# A nanobody against an NrdH-like glutaredoxin

Target sequence, an NrdH-like glutaredoxin: MLYEPLMTVYTKPADAVPVCQQCNATKRKLDQLQKDGKLAMYVSIDVTDPANAHVLEMLEARGVRQTPYVIVTQEKGGEGTTELDAWGGYIPDKLVEWAR

Starting nanobody, numbered sequentially along the chain: EVQLVESGGGLVQPGGSLRLSCAASDYTVSTNPNGWYRQAPGKGREFVAAIQDSGSTNYADSVKGRFTISRDNSKNTVYLQMNSLRAEDTAVYYCAAYAGGIPARRYWGQGTQVTVSS

All structures and changes in binding described here were predicted by computation, and none was measured.

## Trial 1: I102K, A104G, R106L

Three changes in the nanobody's CDR3, I102K, A104G and R106L, were together predicted to impair binding. I102 had lain against target Y10, V55, M58 and L59, whereas lysine only grazed Y10, suggesting that a charged side chain suited this hydrophobic patch poorly. G104 traded packing on target T8 for a backbone hydrogen bond to T73, and L106 left target Y3 and E75 for L6 and M41. The nanobody shifted and lost two CDR2 hydrogen bonds. The starting design remained the reference, the best design so far.

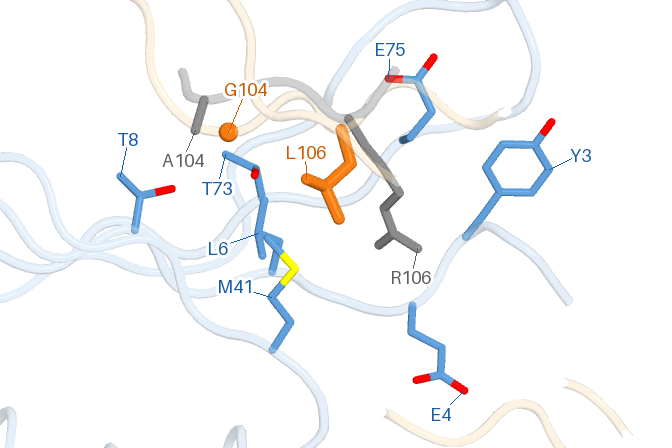
R106L and A104G near target L6, T8, M41, T73 and E75, with old side chains gray, new ones orange and target residues blue. The close-ups each come from a single predicted structure, whose polar contacts are dashed; the text follows the consensus of the predictions, so the two can differ.

## Trial 2: Q52L, R105S

With Q52L in CDR2 and R105S in CDR3, the nanobody was predicted to bind worse. Q52 had hydrogen-bonded to target Q34 and the backbone of Y42. Leucine packed in the same area but could form neither bond, and nanobody N58 also lost its bond to the backbone of target A40. Since position 105 made no lasting contact with either side chain, the lost polar bonds were the likelier cause. Neither change was kept.

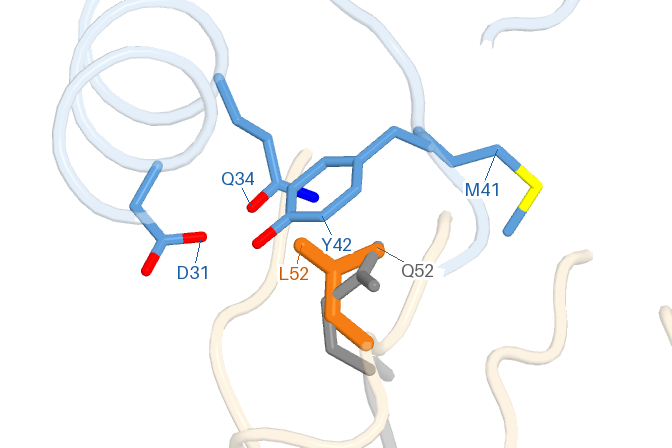
Q52L beside target Q34, M41 and Y42.

## Trial 3: N58F

The single CDR2 change N58F was predicted to leave binding about the same. Phenylalanine gave up the hydrogen bond to the backbone of target A40 and rested on the helical target residues Q34 and K35. The new packing apparently made up for the bond without adding anything further, and the reference stood.

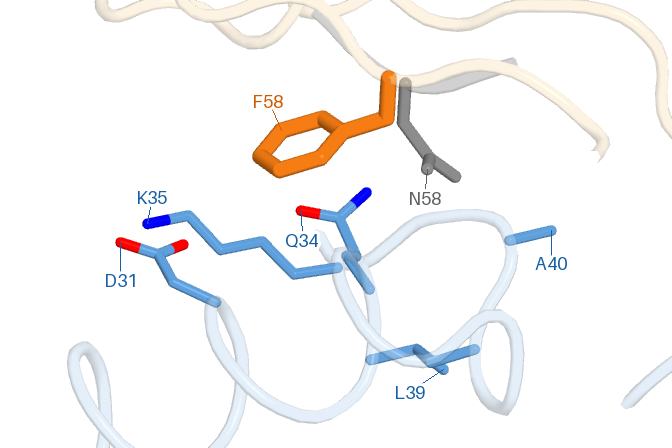
N58F among target Q34, K35 and A40.

## Trial 4: I51F, G100S

Combining I51F in CDR2 with G100S in CDR3 made little difference to predicted binding. Position 51 only brushed target M41 before and after, so the ring had little to contribute. Where glycine had skimmed target I45, serine formed a hydrogen bond to target N52. This and other gains may have been offset when nanobody P33 parted from target V43. The pair was not carried forward.

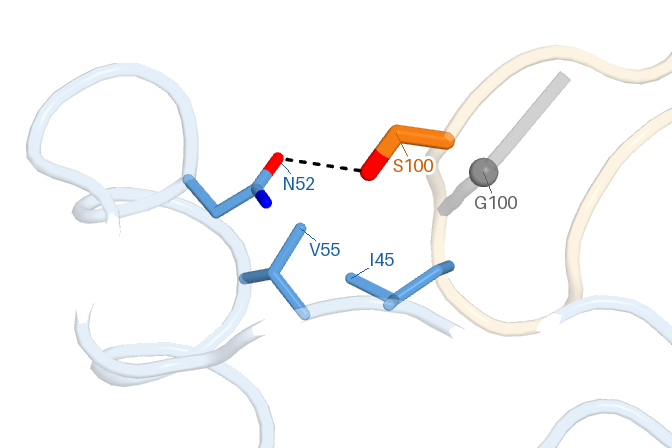
G100S with target I45, N52 and V55.

## Trial 5: N58R, A104W

The variant carrying N58R and A104W was predicted to bind worse than the reference. In CDR2, R58 replaced the bond to target A40 with bonds to the backbone of G37 and L39. In CDR3, W104 spread beyond target T8 to L6 and V43 and hydrogen-bonded to T8 and T73. These richer contacts did not explain the result, and both changes were dropped.

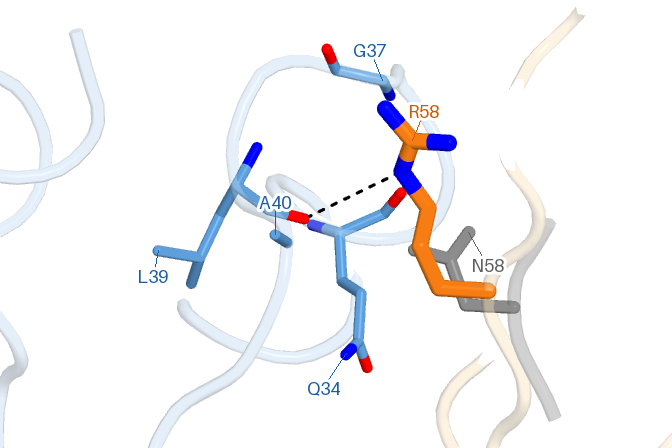
N58R alongside target Q34, G37, L39 and A40.

## Trial 6: P33L, N58Y, R106Y

P33L, N58Y and R106Y, one in each CDR, were predicted to impair binding severely. In the reference, P33 lay on target M41 and V43, N58 bonded to target A40, and R106 met target Y3 and E75. The variant could not be placed reliably on the target, so its contacts gave no clue to which change did the harm. The reference was retained.

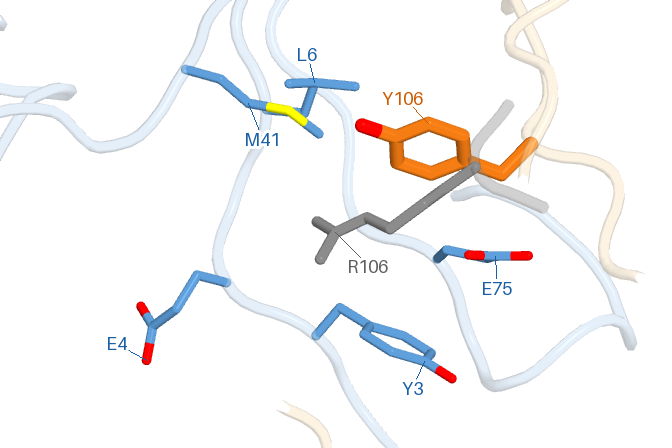
R106Y with target Y3, E4, L6, M41 and E75.

## Trial 7: Y98Q

Y98Q, alone in CDR3, was predicted to improve binding. Tyrosine had covered target L6, M41 and V43. Glutamine kept the packing on L6 and V43 and added a hydrogen bond to the backbone of target M7. A slimmer, flexible side chain ending in an amide plausibly suited a site where hydrophobic side chains adjoined accessible backbone. Nanobody R106 also gained packing on target E4 and L6, while nanobody A50 and W108 each gave up a contact. This variant became the reference.

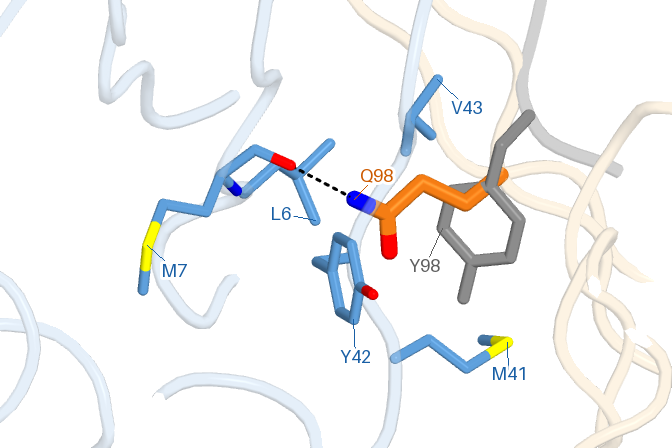
Y98Q beside target L6, M7, M41 and V43.

## Trial 8: Q52R, G100Y, R106A

After Q52R, G100Y and R106A, the nanobody was predicted to bind far better. R52 exchanged hydrogen bonds to target Q34 and Y42 for a salt bridge with the helical D31. Y100 laid a ring on the target strand residues V43 and I45, which glycine had scarcely reached. A106 surrendered a salt bridge with target E4 and a backbone bond to E75, settling on M41.

The nanobody moved, bringing its framework residues Y37 and F47 onto target A40 and Q34, respectively. The new charge pair and the covered hydrophobic surface probably both helped, although their shares could not be separated. All three changes entered the reference.

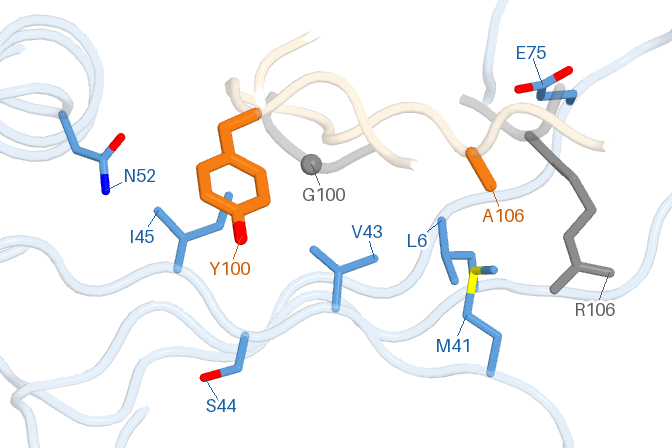
R106A and G100Y with target M41, V43, I45 and E75.

## Trial 9: R52T, Y59D, A104I

Much worse binding was predicted for R52T, Y59D and A104I. Short, uncharged T52 lost the salt bridge with target D31, while position 59 stayed at the fringe of target K35. I104 added target I45 to its contacts with T8 and V43, but the nanobody shifted and its G101 and I102 lost their hold on target Y10. Bulk at 104 may have displaced the loop just as CDR2 lost an anchor. The changes were discarded.

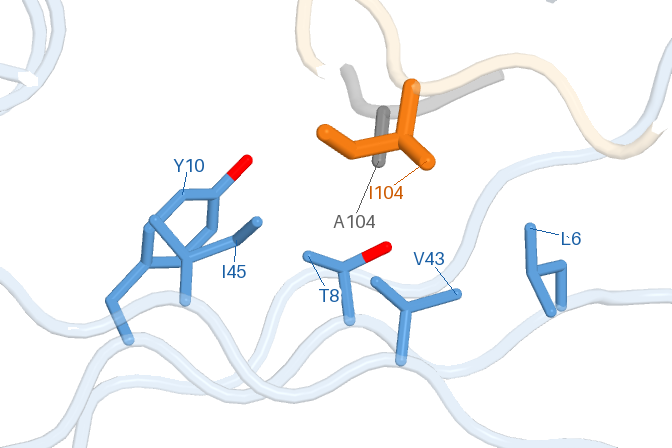
A104I among target T8, Y10, V43 and I45.

## Trial 10: Y59T, I102V

Y59T in CDR2 and I102V in CDR3 gave a design that was predicted to bind better. Valine, one carbon smaller, preserved the packing on target Y10, M58 and L59, and threonine hardly met target K35, much like tyrosine. Nearby, nanobody A104 gained a backbone hydrogen bond to target T8 as P103 left target T81. The smaller hydrophobic residue may have let the loop seat more comfortably, though neither change was tested alone. Both joined the reference.

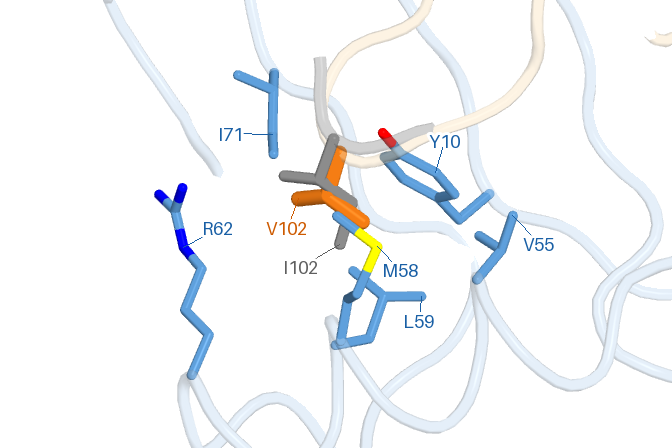
I102V with target Y10, V55, M58 and L59.

## Trial 11: N58P, P103H, A104M

The set N58P, P103H and A104M was predicted to impair binding greatly. By now N58 hydrogen-bonded to target Q34 and the backbone of D31, bonds that proline did not replace. H103 lost the packing on target T73, and M104 reached target I45 instead of V43. The nanobody changed position, and its Y100 came away from target V43, I45 and N52, perhaps because methionine competed for that surface. The reference stayed as it was.

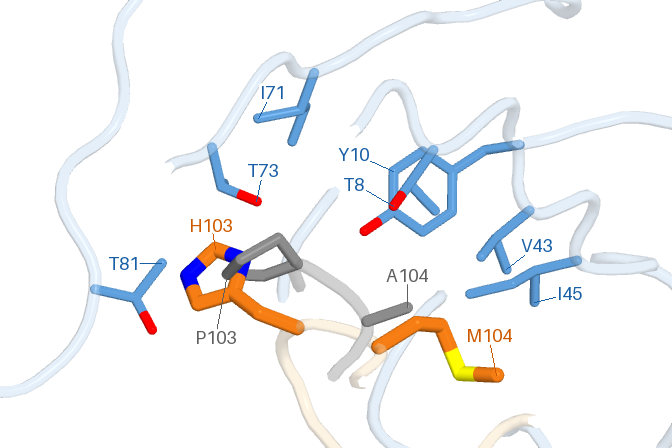
A104M and P103H near target T8, Y10, V43, I45 and T73.

## Trial 12: R105F, A106F

With the adjacent CDR3 changes R105F and A106F, the nanobody was predicted to bind far worse. R105 had only skirted target E75, while A106 sat on target M41. No dependable arrangement of the complex emerged, so crowding by the rings was only a possible explanation. Neither was adopted.

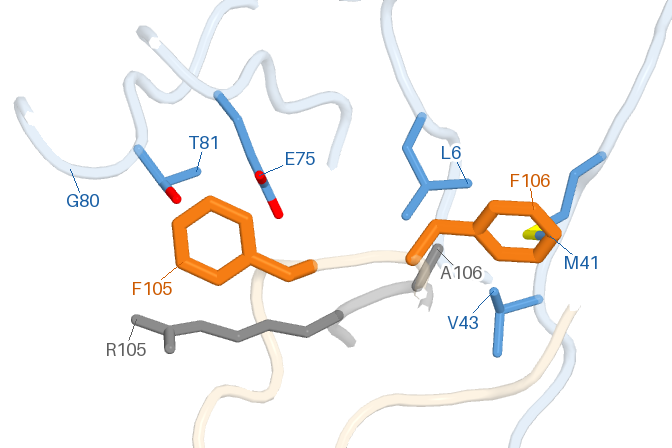
R105F and A106F, overlaid on the reference's pose, with target L6, M41, V43 and E75.

## Trial 13: G101I, A106H

G101I and A106H, both in CDR3, were predicted to impair binding sharply. G101 had bonded through its backbone to target Y10, and A106 had offered target M41 just a methyl group. Larger residues may have hindered these close approaches, but the variant's placement was too uncertain to show it. The reference was unchanged.

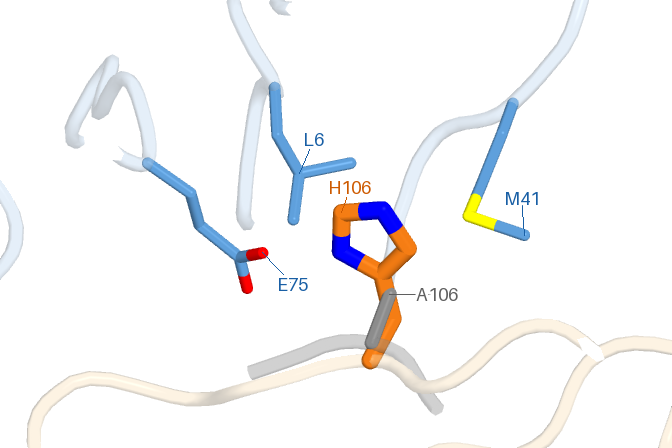
A106H with target L6, M41 and E75.

## Trial 14: T59Y, Y100G, R105T

Two reversions, T59Y and Y100G, together with R105T, yielded a variant predicted to bind worse. Removing the ring at 100 ended its packing on target V43, I45 and N52, and nanobody A104 lost its backbone bond to target T8. Positions 59 and 105 had little contact before or after, which pointed to Y100G as the probable cause. None of the three was kept.

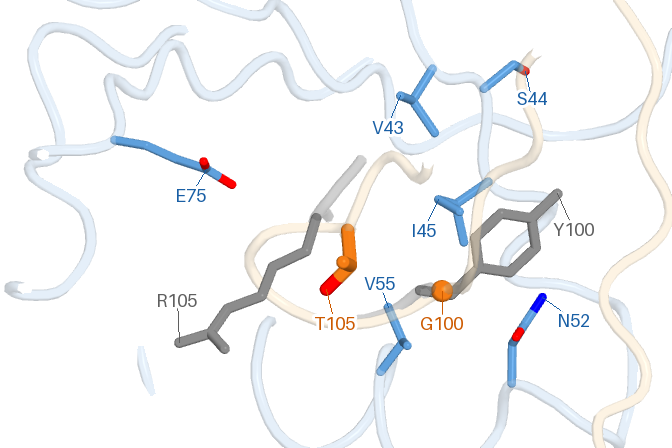
Y100G and R105T near target V43, I45, N52 and E75.

## Trial 15: R52K, Q98V, V102N

Taken together, R52K, Q98V and V102N were predicted to impair binding by a wide margin. K52 maintained the salt bridge with target D31, and V98 still packed on target V43. N102, however, held only target M58, losing Y10 and L59, and its CDR3 neighbours Y100 and G101 lost contacts too. A polar amide on the hydrophobic patch seemed the likeliest cause, echoing the lysine of trial 1. The reference held.

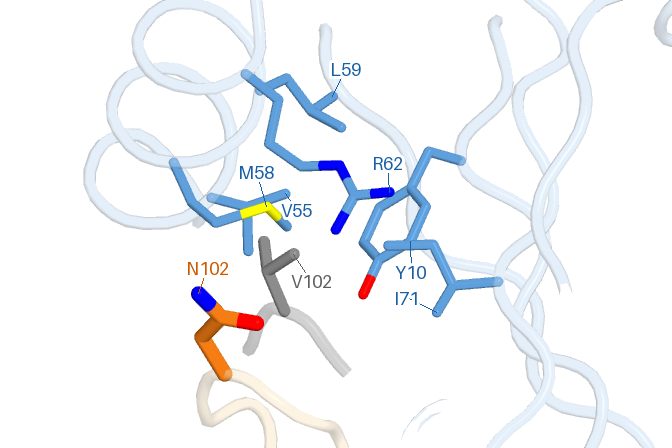
V102N among target Y10, V55, M58 and L59.

## Trial 16: R52Q, V102Y, A104G

The design bearing R52Q, V102Y and A104G was predicted to bind far worse. It could not be modelled on the target with confidence, leaving only inferences from the old contacts. Q52 lacked the charge that paired with target D31, Y102 may have been too large for the patch around target M58, and G104 lacked the methyl that lay on target T8 and V43. These changes were set aside.

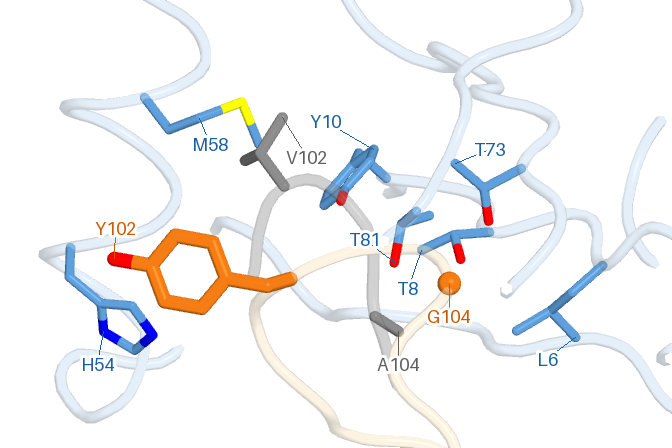
V102Y and A104G with target T8, Y10, M58 and T73.

## The final design and what the target wants

The best design was that of trial 10, carrying Q52R, Y59T, Y98Q, G100Y, I102V and R106A. It was predicted to bind far better than the starting nanobody, with a confidently modelled interface.

Final sequence: EVQLVESGGGLVQPGGSLRLSCAASDYTVSTNPNGWYRQAPGKGREFVAAIRDSGSTNTADSVKGRFTISRDNSKNTVYLQMNSLRAEDTAVYYCAAQAYGVPARAYWGQGTQVTVSS

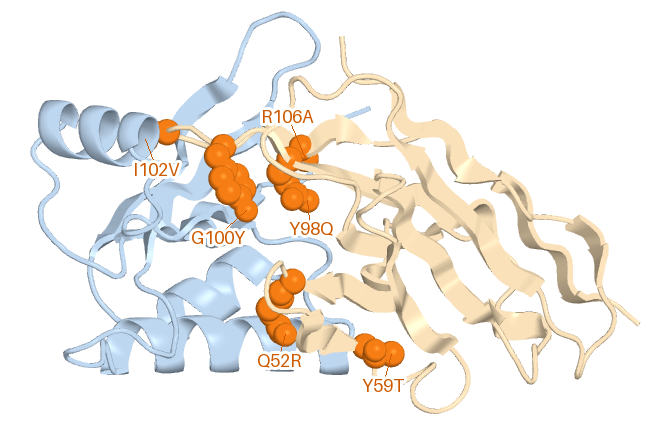
The whole final complex, with the target pale blue, the nanobody pale orange and side chains that differ from the start as orange spheres.

The predictions favored a CDR3 fitted closely to the target's hydrophobic surface: an aromatic ring at 100 over target V43 and I45, and a compact aliphatic side chain at 102 against target Y10, M58 and L59. Small residues completed the fit, with G101 and A104 bonding through their backbones to target Y10 and T8, P103 resting on target T73, and A106 on target M41. Glutamine was preferred to tyrosine at 98, the only gain traced to a single change, although its bond to target M7 did not persist. In CDR2, the predictions favored arginine at 52 opposite target D31, supported by a hydrogen-bonding asparagine at 58 on the same helix.

They disfavored charged, polar or aromatic residues at 102, any departure from alanine at 104, bulky replacements at 101 or 106, and removal of the ring at 100 or the charge at 52. Each of these cautions was inferred from changes made in combination. Added contacts alone did not ensure better predicted binding, which seemed to depend on keeping CDR2 and CDR3 seated together.